# Mutational analysis of a minibinder against a Jannaschia TadE/TadG protein

The target was a TadE/TadG family type IV pilus assembly protein from Jannaschia, possibly a single domain of it.

Target sequence: MKQFFSRWARDETGAMSVEYSIWMIAMTLMLMVSADTSVLLYKHAQLYDVSRDVARAVATGSLTEAETPALLGRFTSPGDYTLDVVNDGTYVTATVSVEFSDVLIFGRAFLTGRTMEGRVVMASEV

Starting minibinder sequence: SRELEQALEIAIATYIAGDSIMMAKLTEDPEERRKILEEAIEIAEKVIEKVKKEGASPPVEKMLKGLEEHVEEAKRLAQ

Co-folded model of the target and the binder:
Amino acid sequence: MKQFFSRWARDETGAMSVEYSIWMIAMTLMLMVSADTSVLLYKHAQLYDVSRDVARAVATGSLTEAETPALLGRFTSPGDYTLDVVNDGTYVTATVSVEFSDVLIFGRAFLTGRTMEGRVVMASEV
Amino acid sequence: SRELEQALEIAIATYIAGDSIMMAKLTEDPEERRKILEEAIEIAEKVIEKVKKEGASPPVEKMLKGLEEHVEEAKRLAQ
Repeated sequence: MKQFFSRWARDETGAMSVEYSIWMIAMTLMLMVSADTSVLLYKHAQLYDVSRDVARAVATGSLTEAETPALLGRFTSPGDYTLDVVNDGTYVTATVSVEFSDVLIFGRAFLTGRTMEGRVVMASEV
Repeated sequence: SRELEQALEIAIATYIAGDSIMMAKLTEDPEERRKILEEAIEIAEKVIEKVKKEGASPPVEKMLKGLEEHVEEAKRLAQ
């Protein structure tokens, strides 16, 4: 009886340890996805905000197209931010881009080569 | 152990699928969205096939079902 309970206890403890490790893996996964999602959504909003400010500055004549790259200085996190401004005389289109891999916390090694964009179109006032 | 190795493989594929689904939602170009999602689906389906052939314990099967649900969502978004 004692030996049976000892074996049963060891077997159950070993199985509980492996199951616990699997639950820890799943919980860590959820945290990693949540963290990456949060930074992606935040950065997307920031790209939109800067694109909007660029488009407005050009549309109102406050800045020339050549002066707009200075607005990329509002980004404080590392990354290759690119700016594209097109003014066809009627509409100003501003697009700010960054690679997803420059934004992701945990996914850098797995999810490279794609870019995220914020794009704003405004009617030219000038 | 095999069980932990299976859990890690499923977790990596599920993580890639979850991030890829979010990246696709933030990508306006339909062709780029489809490429992002198809890469994640390919990785996930290889893991699903491998683990099903090896046989999975109940905790691993729960993780596998979660990965399959991510694949279904990715396929729907890739249309």

All structures and binding outcomes were computed, and none was checked by experiment.

## 1. G18I/D19M

The double mutation G18I/D19M, in the binder's first helix, was predicted to improve binding. G18 had made no consistent contact, whereas I18 reached target V33. D19 had lain against target L111 and the like-charged D36, and M19 kept both neighbors while adding V33. Relief of charge repulsion and added nonpolar contact probably helped, although the two mutations' contributions could not be separated. This variant became the reference.

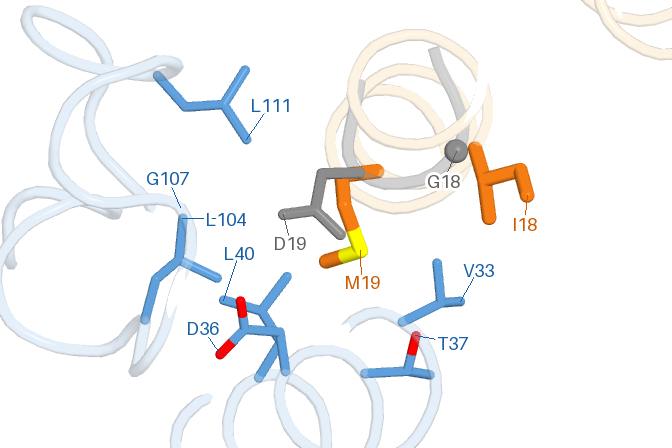
G18I/D19M near target V33, D36 and L111, with old side chains in gray, new ones in orange and target residues in blue. Throughout, dashed lines are the polar contacts of just the one model drawn; the text counts only contacts that most of the models share.

## 2. M23D

M23D was predicted to impair binding and was not kept. In the first helix, M23 had rested against target F100, L111 and R114. Aspartate retained F100 and formed a salt bridge with R114, but lost L111, and binder E32 lost its own bridge to R114. The new ion pair apparently did not compensate for placing a short, charged side chain on a largely hydrophobic patch.

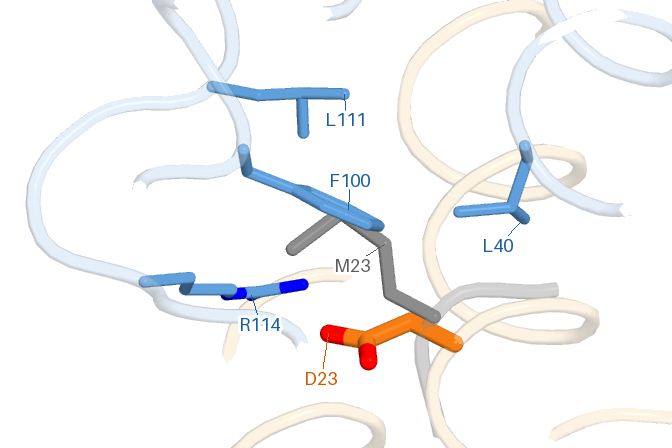
M23D with target L40, F100, L111 and R114.

## 3. M22V

The M22V variant was predicted to bind more tightly. This first-helix position exchanged contact with target L40 for contact with T37. Meanwhile, binder L26 gained target F100 and M116, and binder Y15 gained L111, although binder I12 lost F110. The smaller side chain may have let its neighbors settle more closely against the target. The new reference carried G18I/D19M/M22V.

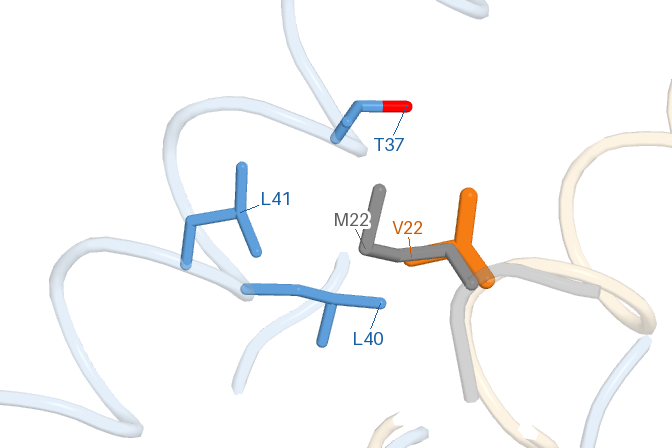
M22V with target T37, L40 and L41.

## 4. Y15I/L26Y

Y15I/L26Y, also in the first helix, was predicted to impair binding severely. Y15 had contacted target L29, M32, V33 and L111 and had hydrogen-bonded to D36 and the backbone of G107, whereas I15 touched only L29. Y26 preserved the leucine's contacts with target L40, H44, F100 and M116 but lost L41. The contact losses pointed mainly to position 15, though this pair alone could not establish that. Neither mutation was retained.

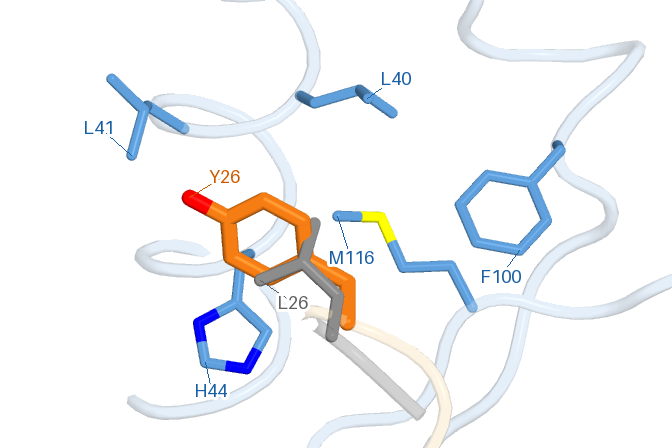
L26Y with target L40, L41, H44, F100 and M116.

## 5. Y15I

On its own, Y15I was again predicted to bind far more weakly than the reference, and it was discarded. Isoleucine reached target L29 and M32 but lost V33, L111 and the hydrogen bonds to D36 and G107. A short, branched side chain seemed unable to span the helix and loop of the target as tyrosine did. This mutation was thus sufficient for a large loss, leaving the effect of L26Y unresolved.

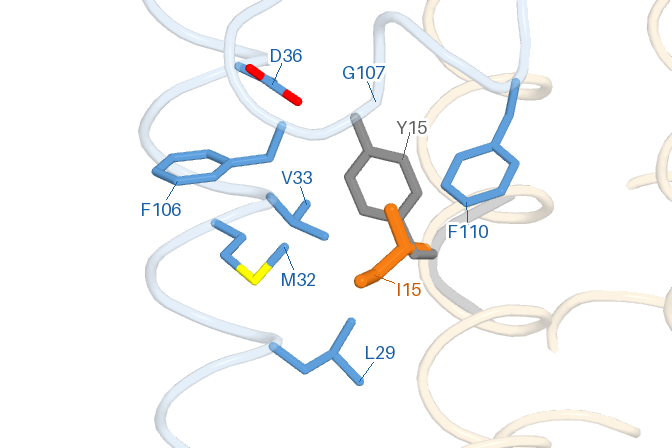
Y15I with target L29, M32, V33, D36 and G107.

## 6. E39D

E39D, in the binder's second helix, left predicted binding essentially unchanged. Aspartate maintained the salt bridge that glutamate had made with target R114, suggesting that either length of acidic side chain suited the site. The reference kept E39.

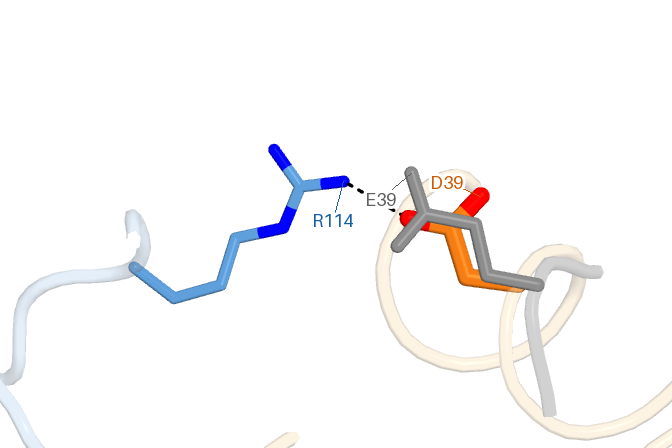
E39D with target R114.

## 7. Y15M

Y15M was predicted to impair binding, though less than Y15I, and was set aside. Methionine kept target L29, M32 and V33 and reached the loop residues F106 and F110, but lost L111 and the hydrogen bonds to D36 and G107. Its long, flexible side chain probably recovered some of the tyrosine's nonpolar contact without replacing the ring or hydroxyl group.

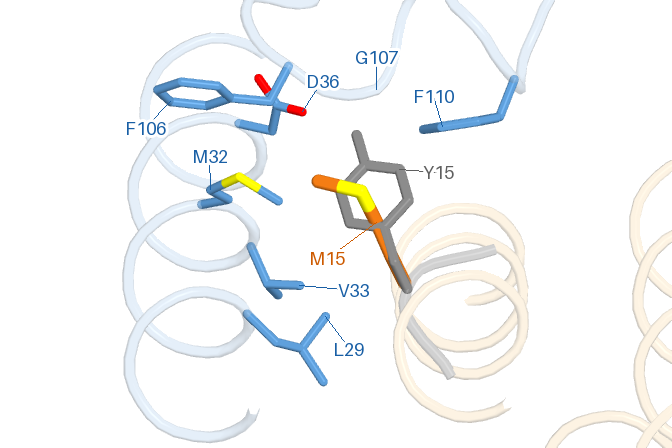
Y15M with target L29, M32, V33, F106 and F110.

## 8. M19I

No appreciable change in binding was predicted for M19I. In the reference, M19 touched target V33, D36, L40 and L111. Isoleucine kept only D36 and L111, while binder V22 picked up L40. The position appeared to accept another sizable, uncharged side chain, but M19 remained in the reference.

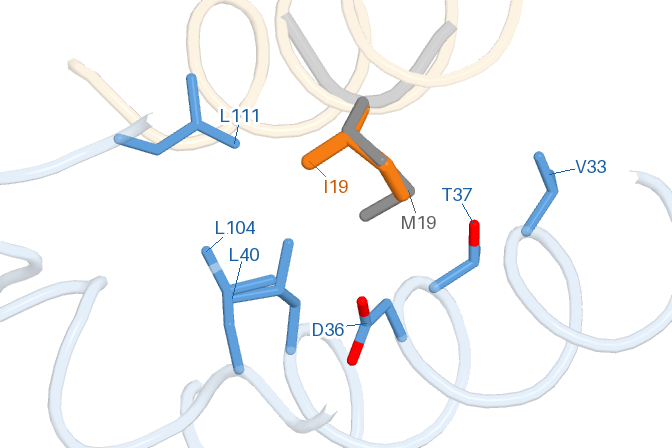
M19I with target V33, D36, L40 and L111.

## 9. E3Q/M23P

The E3Q/M23P variant was predicted to bind more weakly and was dropped. Near the start of the first helix, Q3 touched target V18 and I22 just as E3 had. P23 kept target F100 and L111 and exchanged R114 for L40, while binder Y15 lost V33 and L111. Proline lacks a backbone amide hydrogen and may have distorted the binding helix, but it was not tested separately from E3Q.

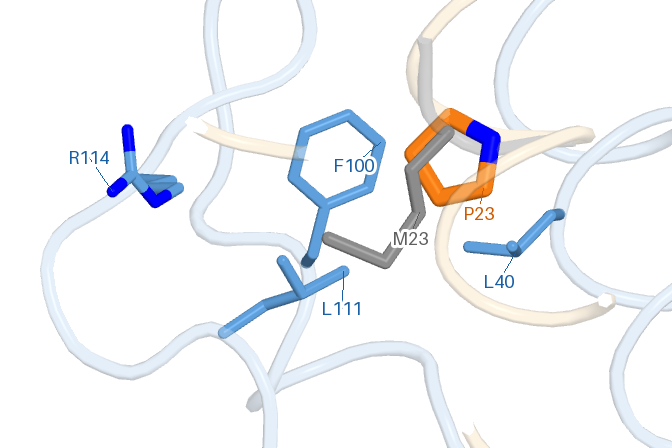
M23P with target L40, F100, L111 and R114.

## 10. R2K

Predicted binding stayed about the same with R2K. Neither arginine nor lysine at this N-terminal position made a lasting contact with the target, and the exchange conserved the positive charge. The reference was unchanged.

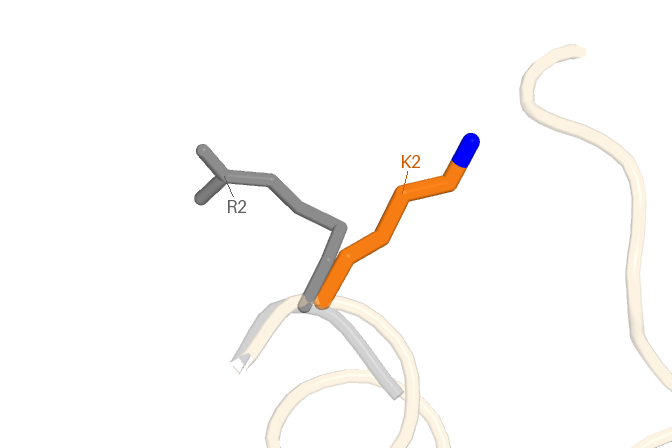
R2K, with no target residue close enough to be drawn.

## 11. E39K

The charge reversal E39K had little effect on predicted binding and was not adopted. Lysine gave up the salt bridge with target R114 and made no stable contact in its place. That bridge therefore seemed to contribute little, perhaps because binder E32 also paired with R114.

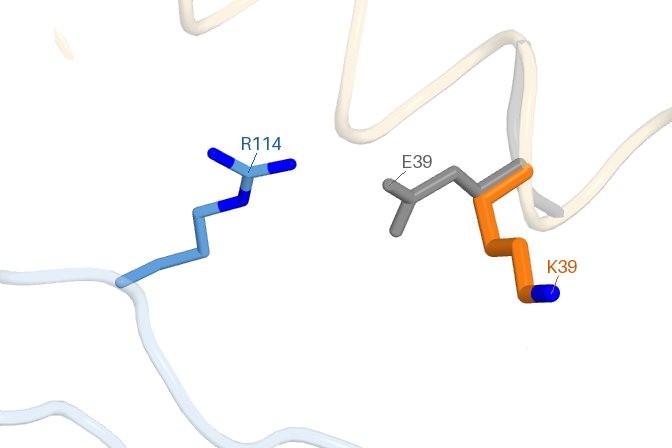
E39K with target R114.

## 12. L4V/Y15K

L4V/Y15K was predicted to impair binding. At the start of the first helix, L4 had rested against target S21, whereas V4 only grazed S21 and I25. K15 kept target L29, M32 and V33, formed a salt bridge with D36 and hydrogen-bonded to the backbone of F106, but lost G107 and L111. Polar bonds alone may not have replaced the tyrosine ring, although L4V could have shared in the loss. Neither mutation was carried forward.

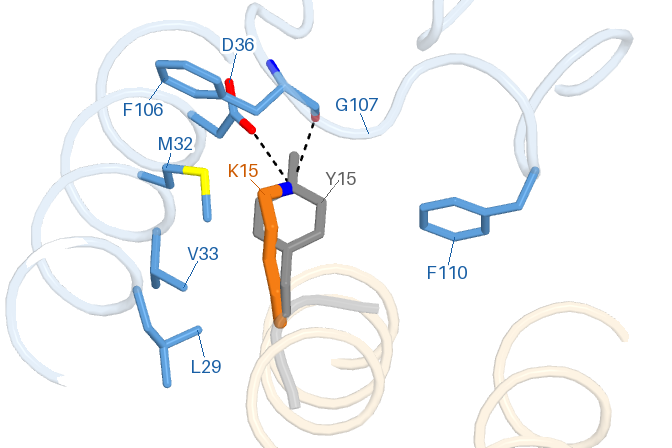
Y15K with target L29, M32, V33, D36 and F106.

## 13. L4I/Y15I

Much weaker binding was predicted for L4I/Y15I, which was also discarded. I4 preserved the contact with target S21, but I15 touched only L29 and V33 and lacked the tyrosine's hydrogen bonds. Further along the helix, binder L26 lost target F100 and M116. The result resembled that of Y15I alone, so L4I offered no evident rescue.

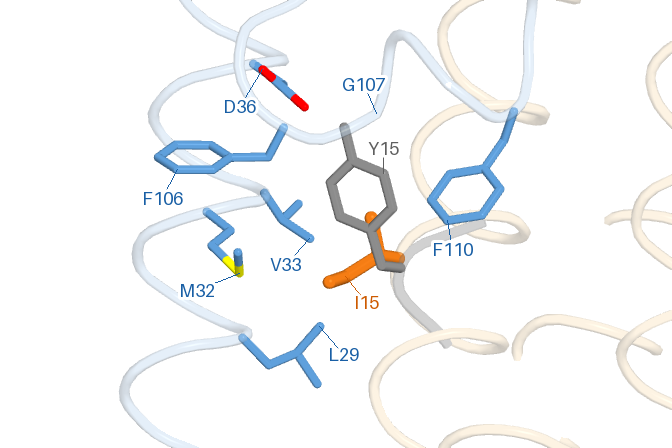
Y15I with target L29, M32, V33, D36 and G107.

## 14. L8K/E39Q

The L8K/E39Q variant was predicted to bind about as tightly as the reference, which stayed in place. In the first helix, the contact of L8 with target I25 became marginal with lysine. Q39 only brushed target R114 and could not form the salt bridge. Both interactions appeared dispensable, in agreement with E39K for the latter.

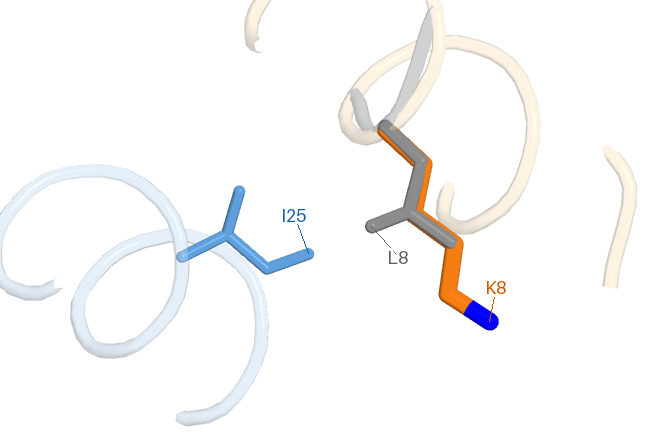
L8K with target I25.

## 15. T14E

T14E made no clear difference to predicted binding and was not retained. Threonine and glutamate at this first-helix position both lay against target L29. Glutamate may have made the contact through its methylene groups while leaving its charge exposed to solvent.

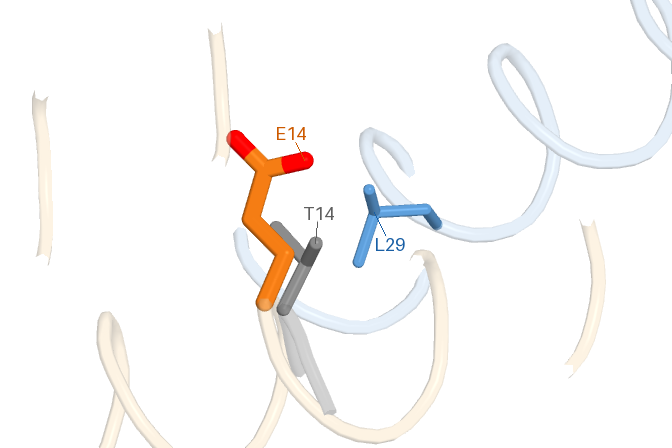
T14E with target L29.

## 16. A11L/M19S

A11L/M19S was predicted to impair binding sharply and was not kept. In the first helix, L11 made fuller contact with target I25 and L29 than alanine had. S19, however, lost target V33, D36 and L40 and scarcely reached L111, and binder Y15 lost L111 as well. A gap left by the small, polar serine was a plausible cause, given that isoleucine had been tolerated there. Crowding by L11 could not be excluded.

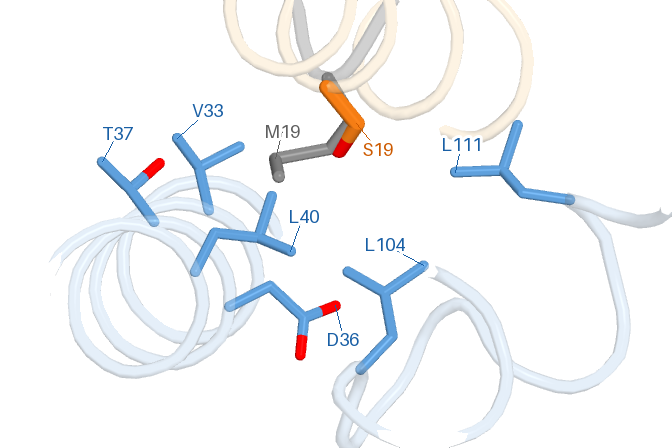
M19S with target V33, D36, L40 and L111.

## 17. V22Y/L26Q

The V22Y/L26Q variant was predicted to bind far more weakly. Y22 contacted target T37, as valine had. Q26 kept target H44 and hydrogen-bonded to it, but lost L40, L41, F100 and M116. Loss of this hydrophobic cluster probably outweighed the new bond, although the bulk of Y22 may also have contributed. The reference kept V22 and L26.

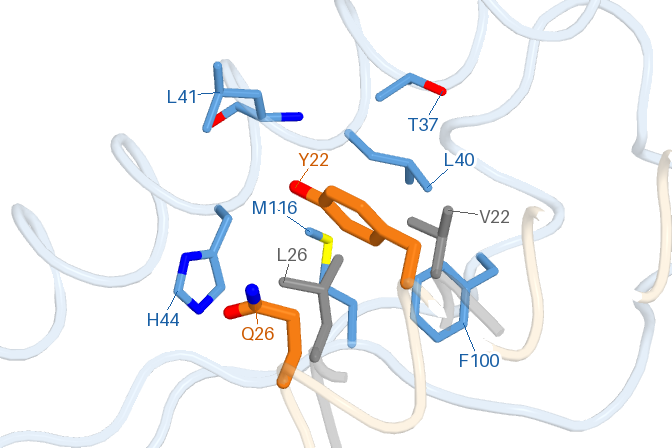
V22Y/L26Q with target T37, L40, L41, H44, F100 and M116.

## 18. L26D

L26D alone was predicted to impair binding severely and was not adopted. Aspartate touched only target H44, losing L40, L41, F100 and M116. Binder M19 also lost target V33, and binder V22 lost T37. A short, charged side chain appeared poorly suited to this mostly nonpolar site, and its presence seemed to loosen the neighboring contacts.

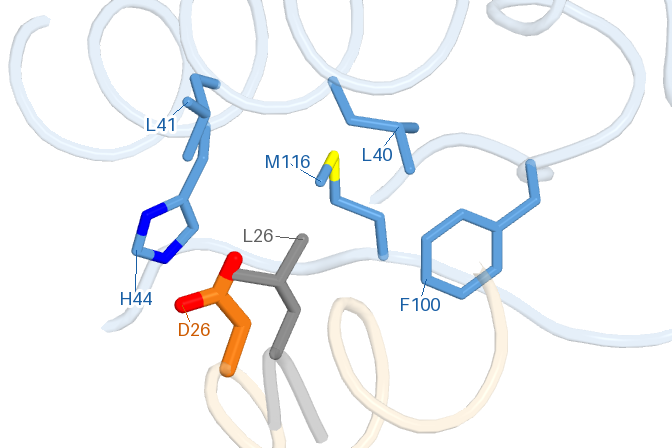
L26D with target L40, L41, H44, F100 and M116.

## Final design

The best design was variant 3, carrying G18I/D19M/M22V. It was predicted to bind far more tightly than the starting design, and its interface was modelled with confidence.

Final sequence: SRELEQALEIAIATYIAIMSIVMAKLTEDPEERRKILEEAIEIAEKVIEKVKKEGASPPVEKMLKGLEEHVEEAKRLAQ

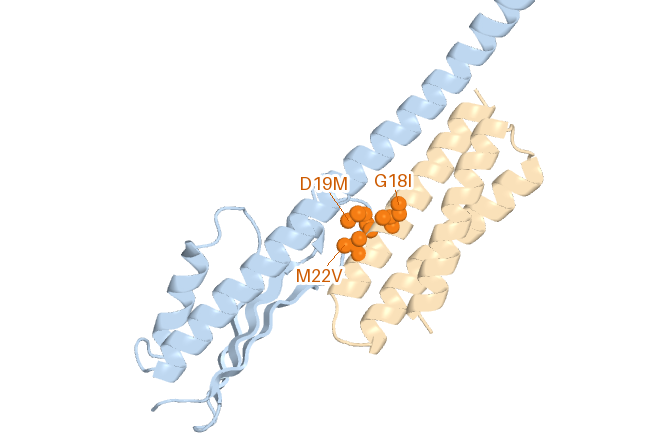
The final complex, with the target in pale blue, the binder in pale orange and the side chains that differ from the start as orange spheres.

## Preferences of the target

The predictions favored a largely hydrophobic face on the binder's first helix, with positions 15, 19, 23 and 26 carrying the interface. Position 15 was best served by tyrosine, which combined nonpolar contact with target L29, M32, V33 and L111 with hydrogen bonds to D36 and the G107 backbone. Position 19 suited methionine or isoleucine beside target D36 and L111. Methionine was preferred at position 23, against target F100, L111 and R114, and leucine at position 26, among target L40, L41, H44, F100 and M116. Between these residues, the compact valine was favored over methionine at position 22, and isoleucine at 18 was part of a beneficial pair. The mutations tried at binder positions 2, 8, 14 and 39 mattered little.

The predictions argued against replacing binder Y15, especially with isoleucine, and against aspartate at 23 or 26. With less certainty, because other mutations accompanied them, they also disfavored aspartate or serine at 19, proline at 23 and glutamine at 26. Wherever a new salt bridge or hydrogen bond came at the expense of hydrophobic contact in this core, the variant was predicted to bind more weakly.